Target: ribosomal RNA large subunit methyltransferase H, bacterial MRIKIIVVGKTKERYLFQGEQEFLERLKPFAQVEIVVLKDEAITKSIPGEKVMKKEGERILRALRKDDFVIALDREGEMLSSEGIAAFLEKRKNTGESNLVFIIGGALGLSPEVLEKANFQLSLSSLTFTHQMTRLILLEQIYRVFSILAGTEYHK
Starting binder, a nanobody (VHH): QVQLVESGGGLVQAGDSLRLSCAASGRALNAARMGWFRQAPGKERERVASIGRIDGIIDYADSVKGRFTISRDNAKRTLYLQMNTLKPEDTAVYYCAARRTRRLTYWGQGTQVTVSS

The two are predicted to dock like this:
């Protein structure tokens, strides 16, 4: 199974980057997981936030493939249980549908065009997280899902 | 463009069965959840049943549990509501709904179900 995680801007905090690398290492036995880092746009008082989001969105859309199943992370998306996500991934593995793409926007979030393109809009929590913390949380949740499928003790 | 088209409503007697259908197209095909709602005259619209696209979790209103069954045929892009043991209190306009996000739901035009005693 191939999982691509498209993010906007580099991870700036060392502890977040180290956490990302830890979960990427743990995921190697289960899936090919790749983080694709796209250029962010500077956020200034002289540039409307909508323009920043639109430019970042255009870069995201260019990185997508026609047959990708696209999950956009958005606070207004649907929440799913870890078990629900695990059942979904198992079904895709069993049918050979192996290209899954998660999208995490920059600091201002995702453009309407990216959200419209997505096959599913996912919320990880009713809480608000920074986009960089969201990356770490997503990786942990993906690892948790594979633990469920493998029957290990990580998910209680 | 979003299209949800309900069919299968009508006038029936108490105890009868009906099957509602909802054909989905466009943006409704990417809905996170689909479901059936109903609105009786003078009452608020209420959820009858829903099914999650990804997790497959089904919810029913307490008033219809054991009598109604929601199902989805992905090949036909159709959502169903099998309504058994109908009661006069089930009389309402039944709406198909496709929930894209927590704040964005598409609605069909509705189909009348009337249950006489």
């Amino acid at each position: 199974m191939r999982i691509k995680i498209i993010v906007v801007g580099k991870t700036k905090e060392r502890y977040l980057f180290q956490g990302e690398q830890e979960f990427l290492e743990r995921l190697k036995p289960f899936a090919q997981v790749e983080i694709v880092v796209l250029k962010d746009e500077a956020i200034t008082k002289s540039i409307p936030g909508e323009k920043v989001m639109k430019k970042e969105g255009e870069r995201i859309l260019r990185a997508l493939r026609k047959d990708d199943f696209v999950i956009a992370l958005d606070r207004e998306g649907e929440m799913l249980s870890s078990e629900g996500i695990a059942a979904f991934l198992e079904k895709r593995k069993n049918t050979g549908e192996s290209n899954l793409v998660f999208i995490i926007g920059g600091a201002l979030g995702l453009s309407p065009e990216v959200l419209e393109k997505a096959n599913f809009q996912l919320s990880l929590s009713s809480l608000t997280f920074t986009h960089q913390m969201t990356r770490l949380i997503l990786l942990e949740q993906i690892y948790r899902v594979f633990s469920i499928l493998a029957g290990t003790e990580y998910h209680k | 463009q979003v299209q949800l088209v309900e069919s299968g409503g009508g006038l029936v007697q108490a105890g009868d069965s009906l099957r509602l259908s909802c054909a989905a197209s466009g943006r409704a095909l990417n809905a996170a959840r689909m479901g059936w709602f109903r609105q009786a005259p003078g009452k608020e619209r209420e959820r009858v049943a829903s099914i999650g696209r990804i997790d497959g979790i089904i919810d029913y209103a307490d008033s219809v549990k054991g009598r109604f069954t929601i199902s989805r045929d992905n090949a036909k892009r159709t959502l169903y509501l099998q309504m058994n043991t109908l009661k006069p209190e089930d009389t309402a306009v039944y709406y198909c709904a496709a929930r894209r996000t927590r704040r964005l739901t598409y609605w069909g035009q509705g189909t009348q179900v009337t249950v006489s005693s």

Every structure and every binding effect described here was computed, not measured, and could be wrong. Residues are numbered sequentially along each chain as shown.

## A32G + T105E

The first variant carried two edits, A32G in CDR1 and T105E in CDR3. It was expected to be a weaker binder than the starting design, which stayed the incumbent. A32 had sat against the target's E78 and F120, and glycine kept only a marginal touch on them. Losing the methyl group probably cost some of that contact. T105 had no steady contact with the target, and neither did E105. T101 gained contact with the target's E76, but that did not make up the difference. Because the edits came together, the loss can't be pinned on either one.

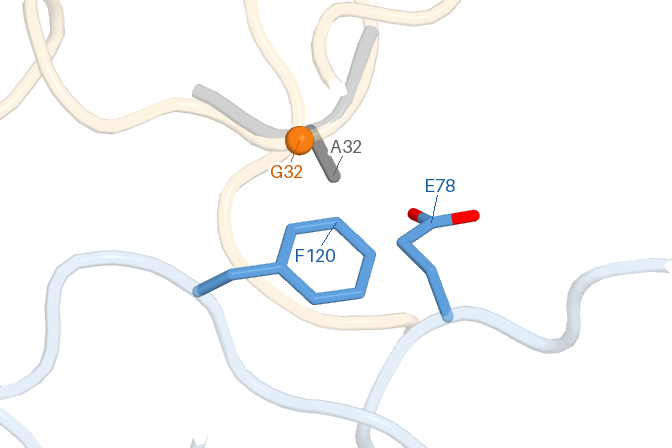
Close-up of A32G beside the target's E78 and F120, with the old side chain gray, the new one orange and the target blue. In every panel, a dashed line is a polar contact in that particular model; the discussion ignores those that don't recur across predictions.

## R53W

This variant changed one CDR2 residue, R53, to tryptophan. The edit was expected to hurt badly, and the incumbent was kept. The side chain of R53 had hydrogen-bonded to the backbone of the target's N119, whereas W53 could not be placed with any confidence. The likely reason is that a bulky aromatic is a poor replacement for a long, charged side chain that was serving as a polar anchor.

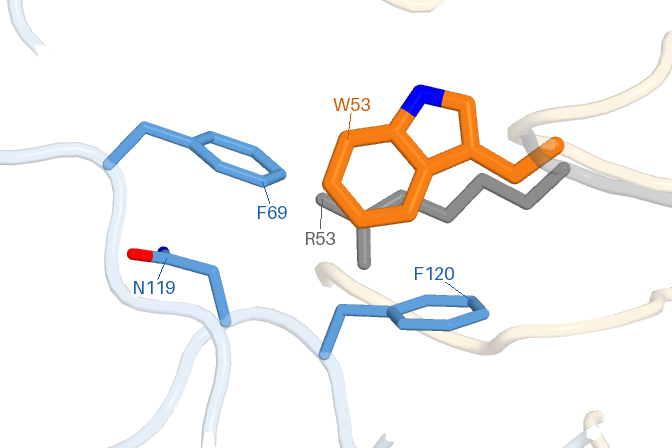
Close-up of R53W with the target's F69, N119 and F120.

## R99P

Here R99, in CDR3, became proline. The variant scored far below the incumbent in the predictions and was dropped. R99 had formed a salt bridge with the target's E78. Proline has no charge to offer that acid, which probably explains much of the loss, and the model gave no reliable position for it.

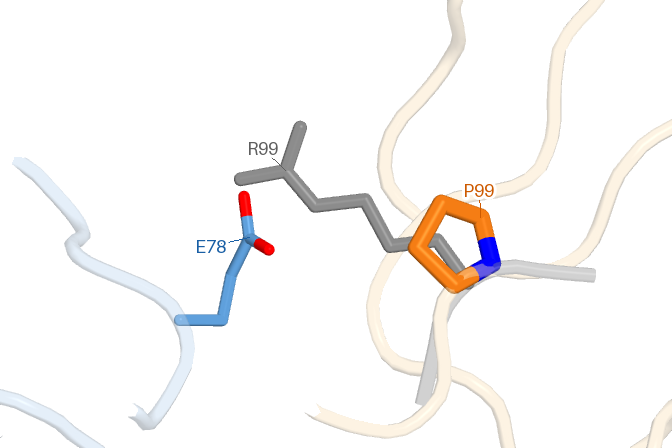
Close-up of R99P with the target's E78.

## N30R + R99S

Two edits were made together, N30R in CDR1 and R99S in CDR3. The pair was expected to make a much weaker binder, so the incumbent stood. N30 had rested on the target's N119, and R99 had paired with E78. Neither replacement settled into a trustworthy position. Serine is short and uncharged, so the loss of the E78 salt bridge is a plausible cause, but this variant alone could not say how much N30R contributed.

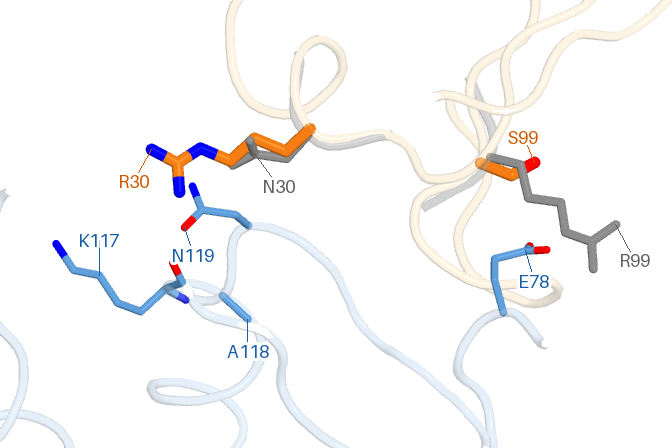
N30R and R99S, laid onto the earlier design's pose, near the target's E78, K117, A118 and N119.

## A32I

A single edit put isoleucine at position 32 of CDR1. It was expected to hurt by a wide margin, and A32 was retained. The alanine had fitted against the target's E78 and F120, while the placement of I32 was uncertain. Isoleucine is greasier but also considerably larger, and the simplest inference is that this spot has little room for the extra bulk.

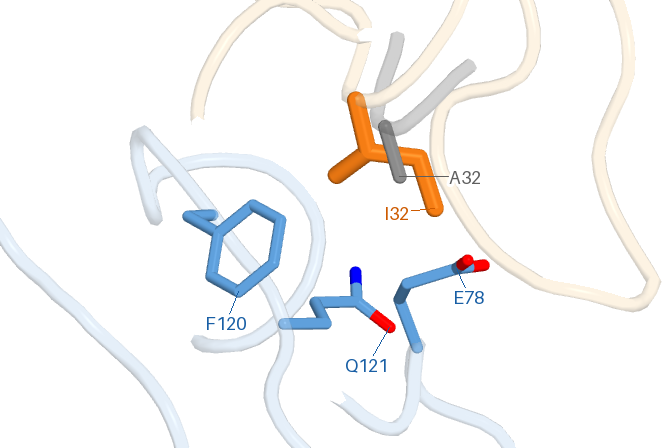
Close-up of A32I with the target's E78, F120 and Q121.

## A31N + A32G

Two neighbouring CDR1 residues changed, A31 to asparagine and A32 to glycine. The variant was expected to be a weaker binder, though not drastically so, and the incumbent was unchanged. A31 had made no steady contact with the target, while A32 had touched E78 and F120. Neither new residue was positioned confidently. The loss of the alanine's small contact surface may have contributed, but the two edits were not separated.

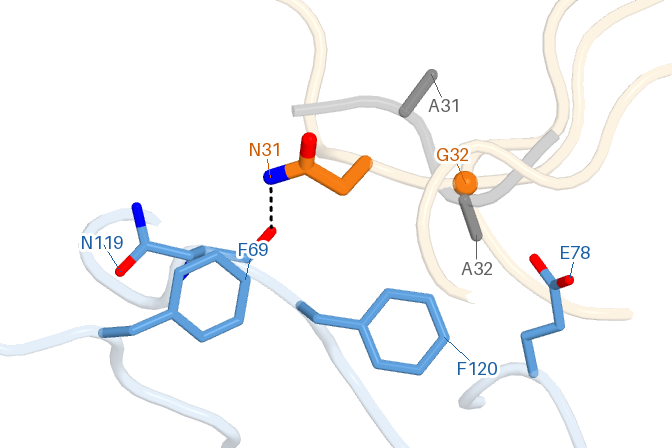
Close-up of A31N and A32G with the target's F69, E78, N119 and F120.

## N30Y + R33K + D55W + R102Y

Four edits spanned all three loops: N30Y and R33K in CDR1, D55W in CDR2 and R102Y in CDR3. Together they scored far below the incumbent, which was kept. Before the change, N30 touched the target's N119, R33 lay against E78, and D55 contacted L80 and G84. R102 did the most: its side chain hydrogen-bonded to the backbone of R75 and G77, and its own backbone bonded with that of E76. None of the four new residues had a dependable position. Three bulky aromatics replacing polar side chains may simply have been too disruptive, but no single edit can be blamed.

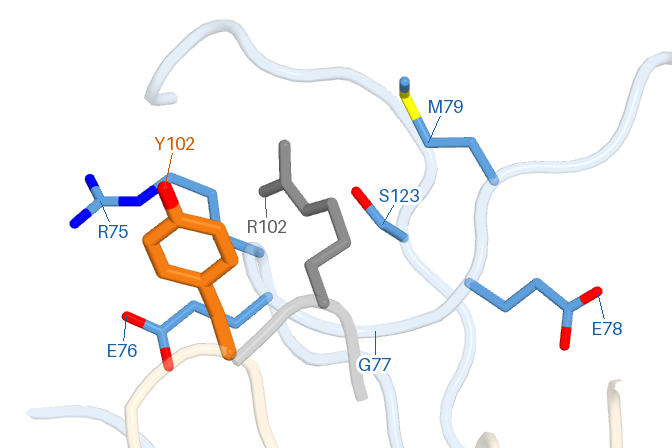
Close-up of R102Y with the target's R75, E76, G77, E78, M79 and S123.

## A32E + R102E

This variant placed glutamate at two positions, 32 in CDR1 and 102 in CDR3. It was expected to be a far weaker binder, and the incumbent remained. A32 had bordered E78 and F120, and R102 had held the stretch from R75 to G77. Both glutamates were left without a confident placement. Each brought negative charge close to an acidic target residue, E78 or E76, so repulsion is a reasonable inference, although the share of each edit is unknown.

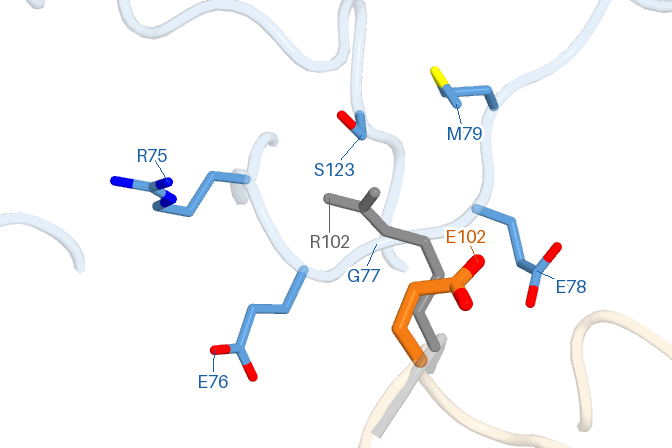
R102E, laid onto the earlier design's pose, near the target's R75, E76, G77, E78, M79 and S123.

## R99S

R99S was now tried on its own. It was still expected to hurt severely, and R99 stayed. The salt bridge with the target's E78 had no substitute, and S99 was not confidently placed. With serine and proline both failing as single edits in the predictions, the positive charge facing E78 looks important. It also means that R99S could account for much of the earlier loss alongside N30R, without clearing N30R itself.

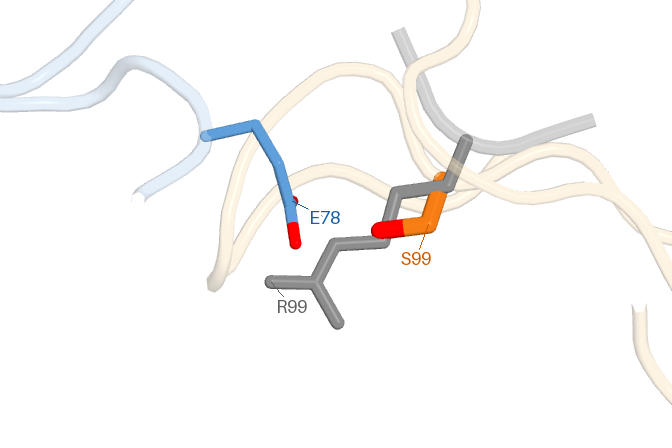
Close-up of R99S with the target's E78.

## R27K + I54L

Two conservative edits were combined, R27K in CDR1 and I54L in CDR2. The variant was expected to be a stronger binder than the starting design and became the new incumbent, carrying both edits forward. K27 kept the contact and salt bridge that R27 had made with the target's E116. L54 touched the same greasy residues as I54 had: L80, F88 and F120. Charge and hydrophobicity were both preserved, but the contacts do not show why the variant improved, or which edit was responsible.

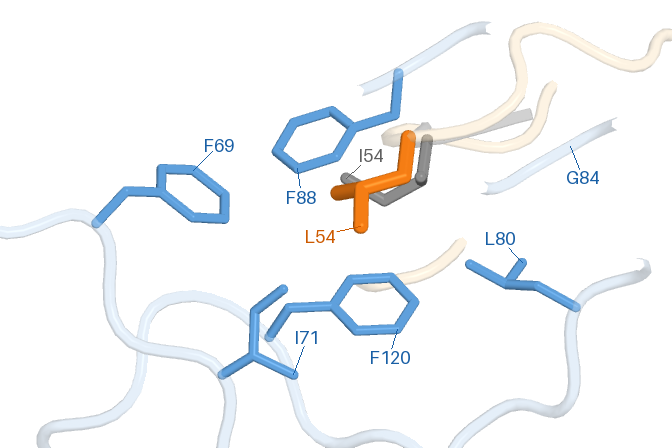
Close-up of I54L with the target's F69, I71, L80, G84, F88 and F120.

## I57T + R102Q + R103K + L104Q

Four edits were added to that design: I57T in CDR2, and R102Q, R103K and L104Q in CDR3. The set was expected to help, and all four were carried into the new incumbent. Q102 hydrogen-bonded through its side chain to the backbone of R75 and G77, where R102 in the previous incumbent had reached only R75. It kept the backbone pairing with E76 and gained side contact there too. K103 preserved the salt bridge with E76, and R100 gained one with E116. Positions 57 and 104 made no steady contact before or after. Glutamine, polar but uncharged, evidently can serve at 102, though the gain belongs to the set.

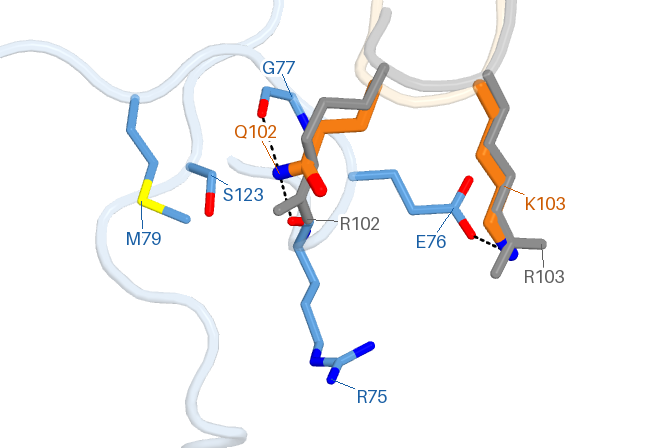
Close-up of R102Q and R103K with the target's R75, E76, G77, M79 and S123.

## L54V + R100E + Q102V + K103R

The next four edits were L54V in CDR2, with R100E, Q102V and K103R in CDR3. The variant was expected to be a much weaker binder, and the incumbent was kept. R100 had hydrogen-bonded to the backbone of L115, E116 and A118 and formed a salt bridge with E116. R100E reversed that charge, while Q102V removed a polar side chain that had bonded to R75 and G77. Either could plausibly do damage, but the edits were not tested apart, and none of the new residues was placed reliably.

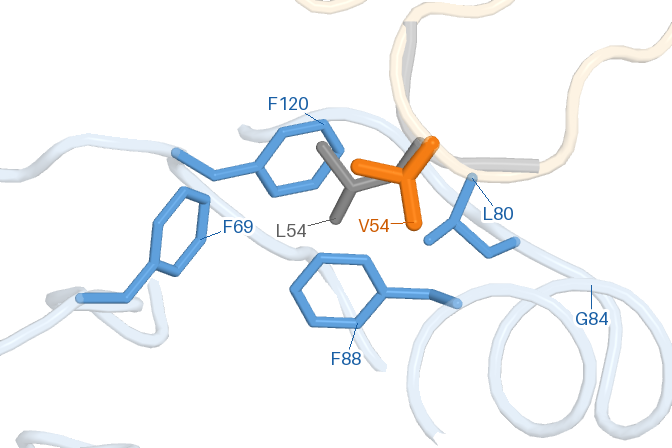
L54V, laid onto the earlier design's pose, near the target's F69, L80, G84, F88 and F120.

## L54S + T101I

Here L54 in CDR2 became serine and T101 in CDR3 became isoleucine. The pair scored far below the incumbent in the predictions, and neither edit was kept. L54 had been in contact with L80, F88 and F120, and T101 with Q121. Both edits ran against their surroundings: a small polar residue facing a greasy patch, and a greasy one facing a polar glutamine. That mismatch probably mattered, but its division between the two sites is unknown.

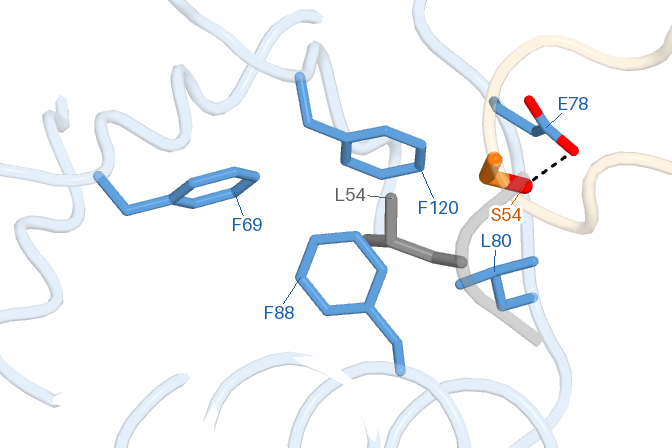
Close-up of L54S with the target's F69, E78, L80, F88 and F120.

## N30R + R33Y + R53W + T101S

Four edits came together: N30R and R33Y in CDR1, R53W in CDR2 and T101S in CDR3. The variant was expected to bind far more weakly, so the incumbent survived. N30 and R33 had by now only grazed the target, but R53 still hydrogen-bonded to the backbone of N119, and T101 still contacted Q121. All four replacements lacked a confident position. R53W had been strongly unfavorable alone in the starting design, so it is a likely contributor here, though the other three remain unjudged.

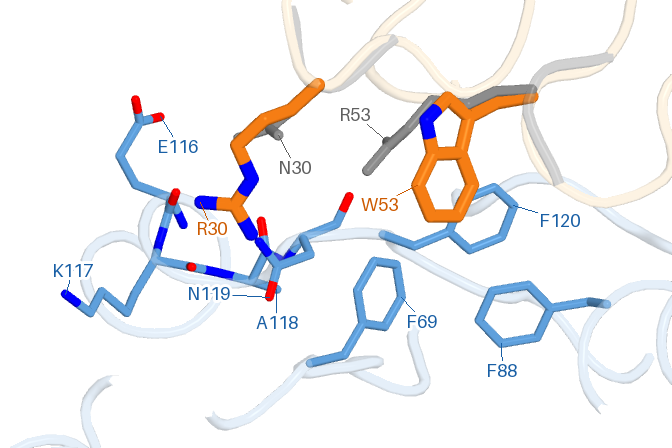
N30R and R53W, laid onto the earlier design's pose, near the target's F69, F88, E116, K117, A118, N119 and F120.

## T101N

A single CDR3 edit replaced T101 with asparagine. It was expected to help, and N101 joined the incumbent. T101 had merely rested against the target's Q121, whereas N101 hydrogen-bonded to it. Pairing one polar amide side chain with another is a sensible explanation. L54 also gained contact with F69, while the salt bridges from R100 to E116 and from K103 to E76 disappeared. The net improvement therefore came despite some losses, and the contacts do not fully account for it.

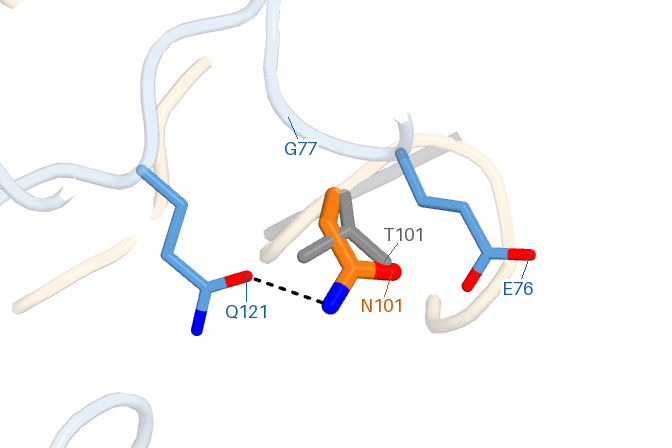
Close-up of T101N with the target's E76, G77 and Q121.

## A32G + R53W + L54I + Q102R

This variant combined A32G in CDR1, R53W and L54I in CDR2, and Q102R in CDR3. It was expected to be a far weaker binder, and the incumbent was unchanged. G32 only skimmed E78 and F120, W53 lost R53's contacts with F69 and N119, and I54 no longer reached F69. R102 gained a salt bridge with E76 but gave up the bond to the backbone of G77. R100 also regained its salt bridge with E116. Those added charge pairs did not rescue the variant. Losing the R53 anchor is a probable factor, consistent with R53W alone, but the edits remain entangled.

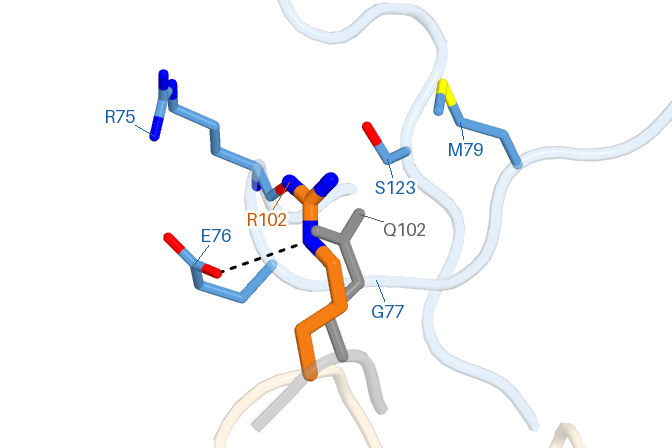
Close-up of Q102R with the target's R75, E76, G77, M79 and S123.

## The final design

The overall best was the T101N variant, which also carried R27K, I54L, I57T, R102Q, R103K and L104Q. It was expected to be a far stronger binder than the starting design, and its interface was modelled with confidence.

Final binder: QVQLVESGGGLVQAGDSLRLSCAASGKALNAARMGWFRQAPGKERERVASIGRLDGTIDYADSVKGRFTISRDNAKRTLYLQMNTLKPEDTAVYYCAARRNQKQTYWGQGTQVTVSS

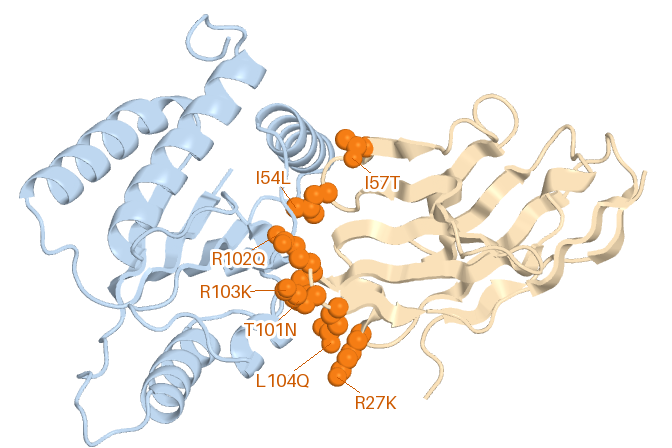
The whole final complex, with the target pale blue, the binder pale orange and the side chains that differ from the start as orange spheres.

## What this target wants from a binder

The predictions favor a basic residue at 99, facing the target's E78: proline and serine each failed there as single edits. They also favor arginine at 53, bonded to the backbone of N119, over tryptophan. Position 32 seems to want something small. Isoleucine alone was strongly unfavorable, and the variants with glycine or glutamate also lost, though always alongside other edits.

Position 54 faces a greasy patch of F69, L80, F88 and F120, and leucine is the favored choice. Serine, valine and isoleucine all appeared in losing sets, so their individual costs are uncertain. At 101, asparagine is favored for its hydrogen bond to Q121.

Position 102 suits a long polar side chain that can bond to the backbone of R75 and G77. Glutamine arrived in a winning set, while tyrosine, glutamate, valine and a return to arginine came in losing ones. R100 spans the backbone of L115, E116 and A118 and is best left basic, although its reversal to glutamate was never tested alone.

In general, the predictions advise against adding negative charge near E76, E78 and E116, forcing bulk into position 32, or giving up the arginine anchors for aromatics or short side chains. Extra salt bridges are not a reliable guide by themselves: the final design improved while losing two.